# A minibinder against a BACON domain protein from Segatella maculosa

A tryptophan stands out from a β-sheet in the target, a BACON domain-containing protein from *Segatella maculosa*, and a 68-residue helical minibinder is modelled over it. Everything said here about structure and binding comes from computational prediction, not from experiment.

Target sequence: MKTTSFFASAAKAAFALAAVVMMSATFTSCSKDSDDDNLPESKAQTVTLDDVEIKVEKSTLTNVGDNPHYYWLSLELEAGKEATTVLIALETSMHNGKQINLTEQKTKESDGWSVTVLKGSKWLFSGQEAKNDAYKFSSGTMKLNVNPATKDVEVKLTGGEITTPSGLFGDGKKHTLAISYKGTAEK

Starting binder: SKEYLKRFSPKQQENIEKYGKPFAALVEVVLNSDNQDKVEEEILENMAPSHRKVFKPLVEYQKYLKAQ

Modelled complex:
Amino acid sequence: MKTTSFFASAAKAAFALAAVVMMSATFTSCSKDSDDDNLPESKAQTVTLDDVEIKVEKSTLTNVGDNPHYYWLSLELEAGKEATTVLIALETSMHNGKQINLTEQKTKESDGWSVTVLKGSKWLFSGQEAKNDAYKFSSGTMKLNVNPATKDVEVKLTGGEITTPSGLFGDGKKHTLAISYKGTAEK
Amino acid sequence: SKEYLKRFSPKQQENIEKYGKPFAALVEVVLNSDNQDKVEEEILENMAPSHRKVFKPLVEYQKYLKAQ
């Protein structure tokens, strides 16, 4: 093995690994989106936040407020002093099984979906369906399947990008988000 | 105390207990402000509609606990 050949091989391996990750994300997003209600494979049971893949430790599904169809799905990531939480709000009658464009907001005053990420109680960002330019994803899609009776949940979020203004609901930094999770939520 | 929590609807009690932590810092902003009502209103106006359903009773509960 010549030094040049070894160096080229290491670079090709690193490039191939990066290409595999990008192609896998692309295949999951592109090829699965055309197959209607079928979700991409949810093998990882993880959230990828700012290119860091984190295992989902626990999920909970809770009816919130007076609307019997409105739920919060909470994904608690690896435990630590400041555990990361993903809070997803949905209305089952409107969002279950639907491919949601995270960049699309609506003008009507409904609860709508939302996606919020916190570390401890510090809000990194929040995106929502209700019209508000400050709380808007710049890219991404999400598909949710939630069964309140069995607590079976499935979420696939790809290509999420968002910056929420610095303040009480965001840290003003650009974030990326992807989610692949399927499980039975705790009560 | 948990006895005061029983003045809320069963659903509000569950929501406060399960989701109080994500809103804890926002509640502290209200409780430590010179004009709590104004700060609470500004937070609510900038909050997603769904989050208001948990935040509003949570602030009421925490104001009670602090007054004890």

That tryptophan is the target's Trp72. The binder covers it and Trp123 with Tyr19 and Phe23 from helix 2 and His51 and Val54 from helix 4. Helix 2 also runs past the target's Thr62, Asn63, Val64 and Gly65, while helix 3 meets a greasy loop carrying Leu168 and Phe169. Each variant makes one substitution in the reference, the best design up to that point, and is compared with it.

## A24I

A24I leaves the modelled interaction about as strong as before. The binder's Ala24, in helix 2, only grazes the target's Ser121. The pose shifts, and the larger isoleucine rests on the target's Phe6, outside the main site, to no evident benefit. The starting design remains the reference.

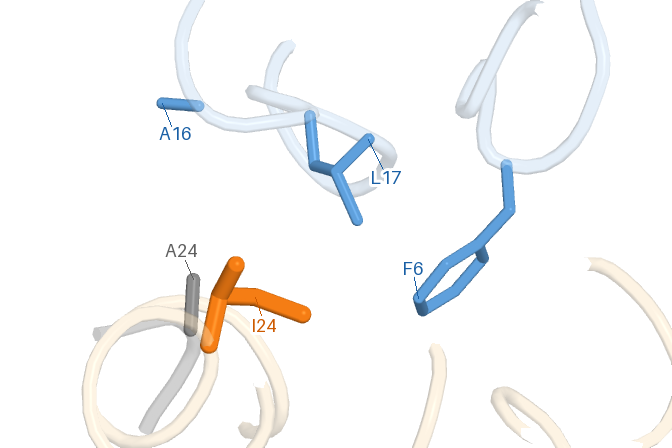
A24I near the target's Phe6, Ala16 and Leu17, with the old binder laid onto the new pose, the old side chain gray, the new one orange and target residues blue. Here and below, any dashes link polar atoms that lie close in one sampled model; the text counts only contacts that most of the models share.

## A24V

With A24V, the binder is predicted to bind more weakly, so alanine stays. Valine finds no lasting partner, the pose moves, and the binder's Asn46 loses its backbone hydrogen bond to the target's Tyr135. Branching near the backbone can strain a helix, but isoleucine shares that shape and was tolerated, so the lost bond is a likelier cause.

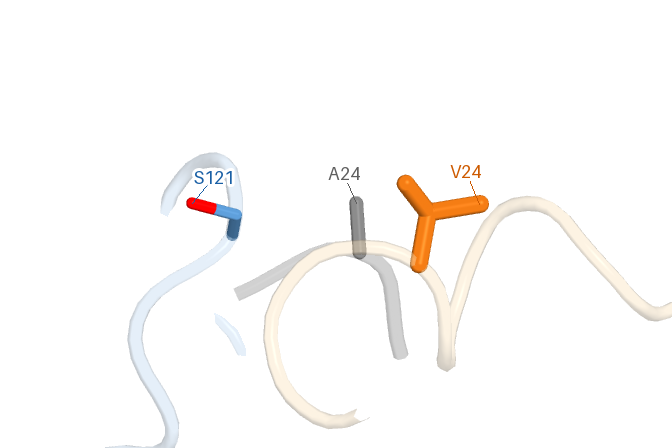
A24V beside the target's Ser121.

## K11N

The modelled interaction gets much stronger with K11N, which becomes the reference. Lys11, in helix 2, hydrogen-bonds to the target's Asn63 and lies against Asn63 and Gly65. Asparagine keeps the bond to Asn63 and adds one to the Gly65 backbone. The binder also resettles, bringing its Lys53 against the target's Val64, Tyr70 and Asp111. A short amide probably suits this loop because it can bond to exposed backbone at close range, with less flexibility to give up than lysine.

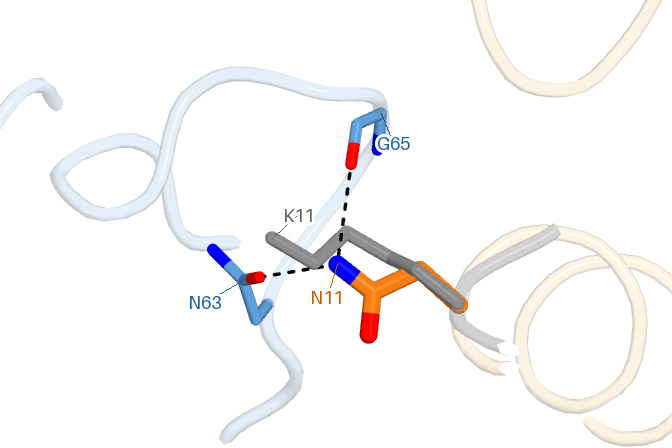
K11N with the target's Asn63 and Gly65, the old binder laid onto the new pose.

## E42A

E42A is predicted to bind far more weakly and is dropped. Glu42, in helix 3, leans on the target's Phe6, and with alanine there the binder can no longer be placed with confidence. One peripheral contact hardly accounts for so large a loss, and the cause remains unclear.

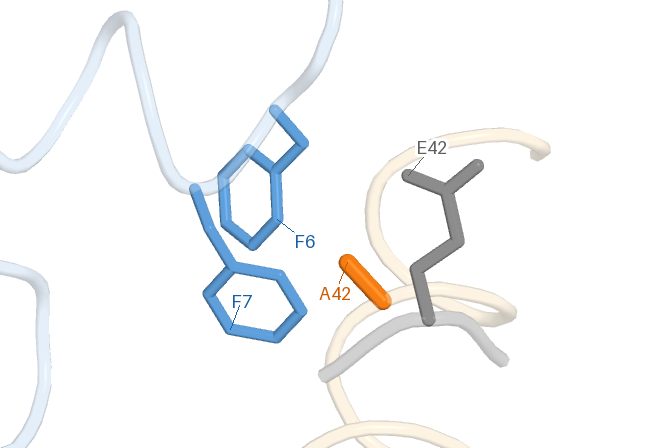
E42A near the target's Phe6 and Phe7, the variant laid onto the earlier design's pose.

## P22Y

P22Y makes the modelled interaction stronger and joins K11N in the reference. In the preceding design, Pro22 in helix 2 offers just a backbone hydrogen bond to the target's Trp123. Tyrosine preserves it and spreads its ring over the target's Thr85, Leu87 and Leu118, while the binder's Lys18 settles against Thr62. The gain plausibly comes from covering a nonpolar patch of sheet that proline is too small to fill.

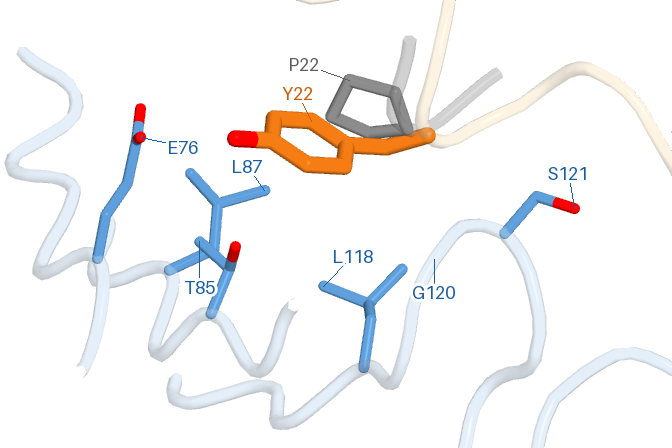
P22Y among the target's Glu76, Thr85, Leu87, Leu118, Gly120 and Ser121.

## N15H

Under N15H the modelled interaction gets much weaker, and asparagine is retained. Asn15, one helical turn from Asn11, bonds to the backbone of both Asn63 and Gly65 in the target and touches Val64. Histidine keeps the Asn63 bond and the Val64 contact but misses Gly65. Its ring seems unable to copy the amide's two-point grip. Helix 4 suffers too: His51 loses a hydrogen bond to the target's Thr116, and Lys53 no longer rests on Asp111.

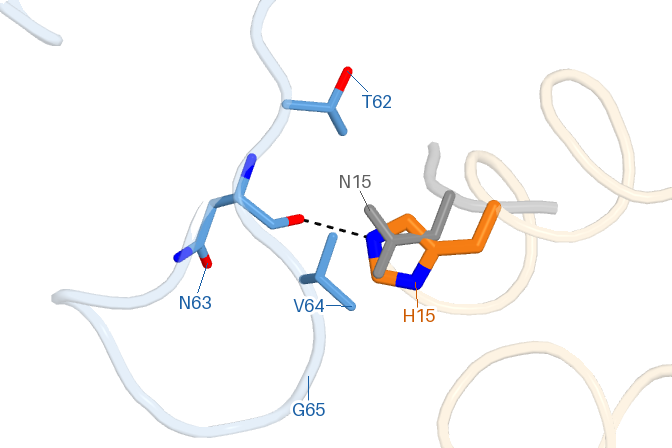
N15H alongside the target's Thr62, Asn63, Val64 and Gly65.

## N32D

Predicted binding is essentially unchanged by N32D, which is not adopted. Neither side chain at this helix 2 position stays in touch with the target, so the added negative charge has little to act on.

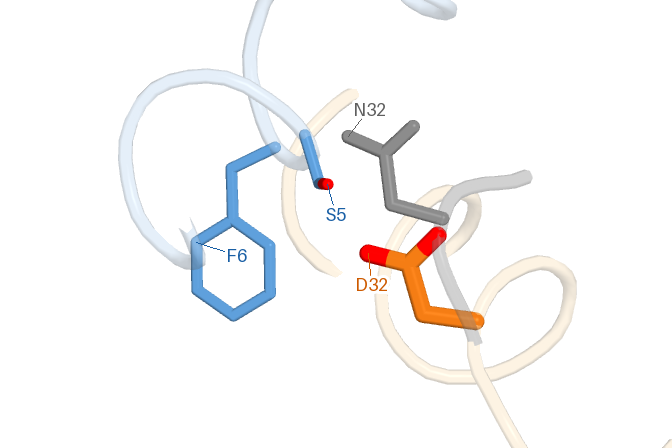
N32D near the target's Ser5 and Phe6.

## L26P

The L26P variant is predicted to bind more tightly, making K11N+P22Y+L26P the reference. Leu26, in helix 2, touches the target's Trp123, Leu168 and Phe169; proline keeps only the latter two. The pose shifts, and the binder's Ile43 reaches Phe169. Proline usually disrupts a helix, so the result is surprising. A smaller side chain or a slight bend may let the binder seat better on this loop, though the contacts do not settle the matter.

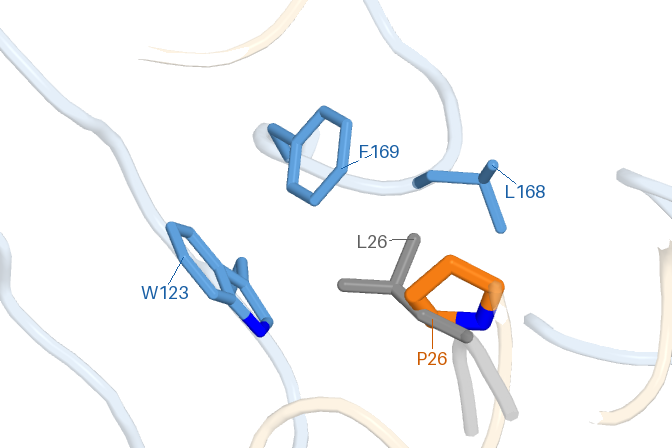
L26P with the target's Trp123, Leu168 and Phe169.

## Y19L

Y19L is predicted to bind about as tightly as the reference, which stands. Tyr19 hydrogen-bonds to the target's Thr62 and lies on Thr62, Trp72 and Leu87. Leucine gives up the bond and Leu87, and the binder's Lys18 loses its own bond to Thr62. Nonpolar cover over Thr62 and Trp72 appears to be enough here.

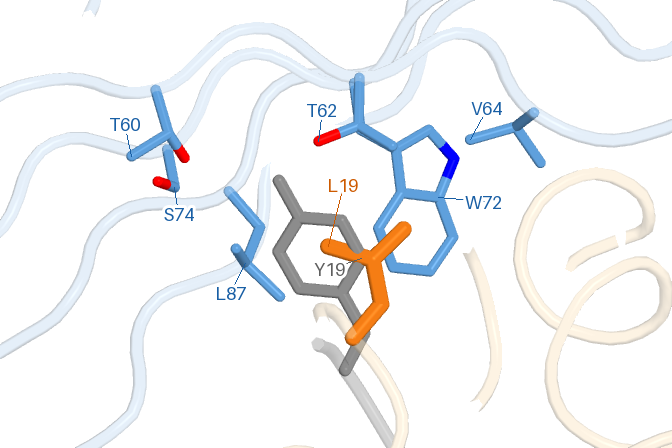
Y19L among the target's Thr60, Thr62, Val64, Trp72, Ser74 and Leu87.

## F23Y

The modelled interaction holds level with F23Y, and phenylalanine stays. Phe23 touches both of the target's tryptophans, whereas tyrosine touches Trp123 alone. Meanwhile the binder's Asn11 gains contact with Val64 and hydrogen bonds to the backbone of Asn63 and Asp66. These changes may offset each other.

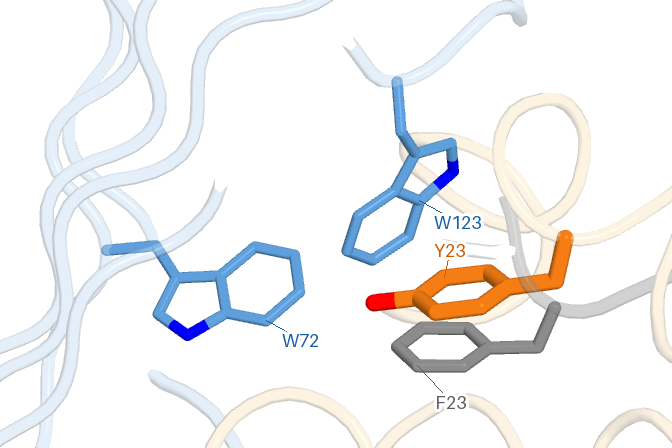
F23Y with the target's Trp72 and Trp123.

## N46V

N46V makes no appreciable difference to predicted binding and is set aside. Asn46, in helix 3, bonds through its backbone to the target's Tyr135. Valine loses that bond but meets Phe169, apparently an even trade of polar for hydrophobic contact.

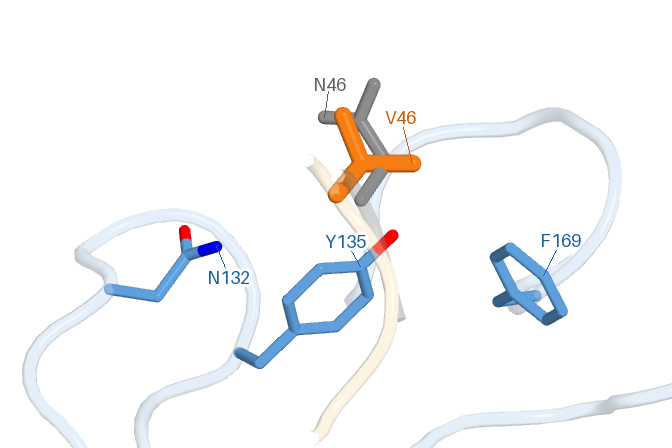
N46V near the target's Asn132, Tyr135 and Phe169.

## N11T

The modelled interaction gets weaker with N11T, so Asn11 remains. Threonine merely rests on the target's Val64, forming neither of asparagine's bonds to Asn63 and Gly65. As the pose shifts, the binder's Asn15 exchanges its two backbone partners for Val64, and Ser9 lets go of the target's Asp66. Being small and polar is evidently insufficient; the amide's reach and geometry probably matter.

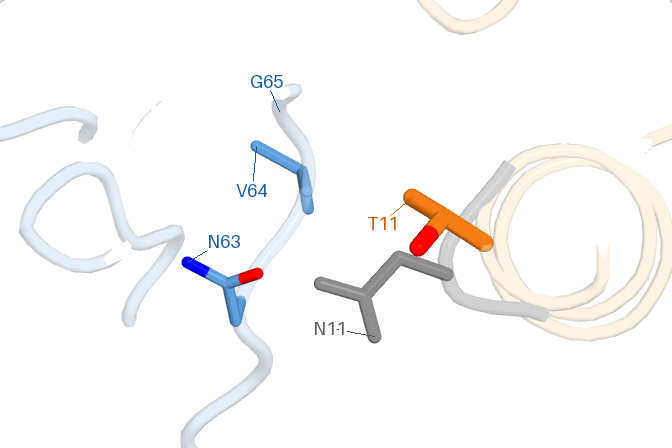
N11T beside the target's Asn63, Val64 and Gly65.

## E45R

E45R neither strengthens nor weakens the modelled interaction noticeably, and is not kept. Glu45, in helix 3, just brushes the target's Asn132, and arginine has no persistent partner. Both the charge reversal and the accompanying loss of the binder's Ser9 bond to Asp66 seem to be tolerated.

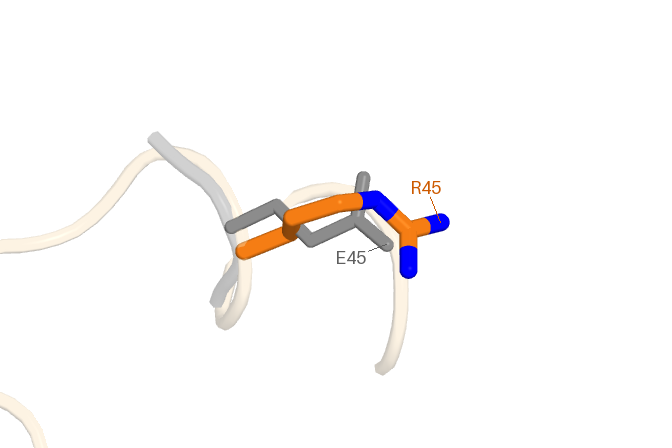
E45R, with no target residue close enough to be drawn.

## N46A

With N46A, predicted binding stays about the same, as does the reference. Alanine preserves the backbone bond to the target's Tyr135 and adds contact with Phe169, while the binder's Pro49 and Lys53 stop resting on Asp111. The asparagine side chain looks dispensable.

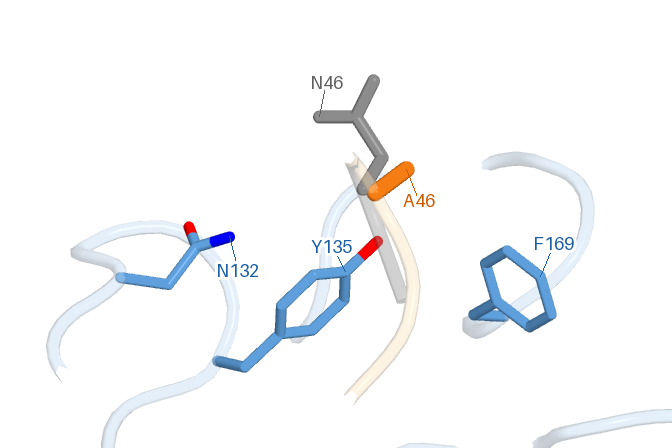
N46A near the target's Asn132, Tyr135 and Phe169.

## K53E

K53E is predicted to bind much as the reference does and is not carried forward. Lys53, in helix 4, forms a salt bridge with the target's Asp111 and touches Val64, Gly65 and Tyr70. Glutamate keeps only Val64. Elsewhere on the binder, Asn11 trades its hold on Asn63 for packing against Gly65, Asn15 leaves Val64, and Ser50 gains a backbone bond to Tyr70. The salt bridge may be worth little, as exposed ones often are.

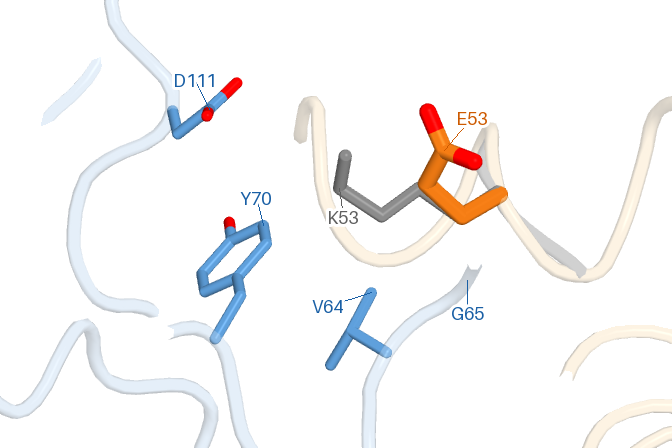
K53E with the target's Val64, Gly65, Tyr70 and Asp111.

## N46R

The modelled interaction is about equal with N46R, and the reference is unchanged. Arginine retains the backbone bond to the target's Tyr135 and finds nothing new, while the pose shifts and the binder's Pro49 leaves Asp111. With valine, alanine and arginine all tolerated, position 46 seems to care little about its side chain.

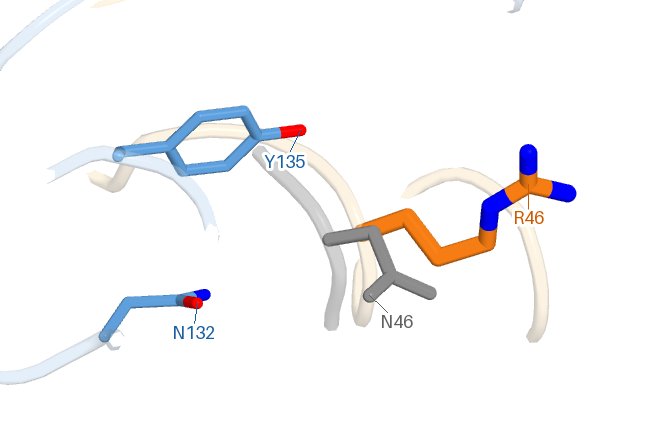
N46R near the target's Asn132 and Tyr135.

## The resulting design and what the target favors

The best design is K11N+P22Y+L26P. It is predicted to bind far more tightly than the starting binder, and its interface is modelled with confidence.

Final binder: SKEYLKRFSPNQQENIEKYGKYFAAPVEVVLNSDNQDKVEEEILENMAPSHRKVFKPLVEYQKYLKAQ

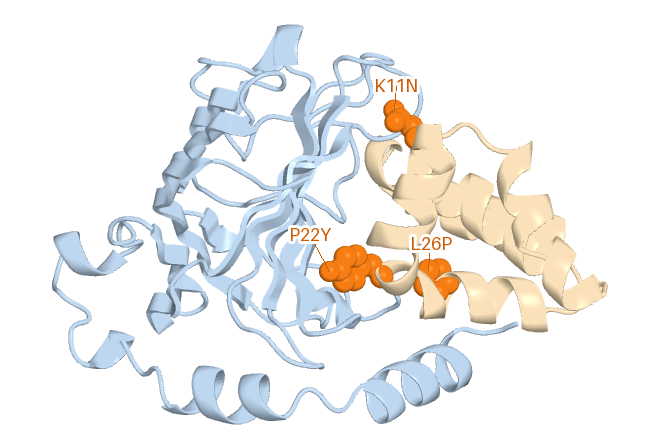
The whole final complex, with the target pale blue, the binder pale orange and the side chains that differ from the start as orange spheres.

The predictions favor asparagine at binder positions 11 and 15, where amides can bond to the target's Asn63 and the Gly65 backbone. On the sheet they favor nonpolar cover: a large ring at 22 over Leu87 and Leu118, tyrosine or leucine at 19, and phenylalanine or tyrosine at 23 against Trp123. The binder's Ser50, His51 and Val54 also cover Trp72, though none was varied. At the target's Leu168 and Phe169, proline at 26 does better than leucine, supported by the binder's Ile43 and Met47.

The substitutions tried at binder positions 32, 45, 46 and 53 barely affect predicted binding, even when they alter charge. The predictions argue against threonine at 11, valine at 24 and, most strongly, histidine at 15 and alanine at 42.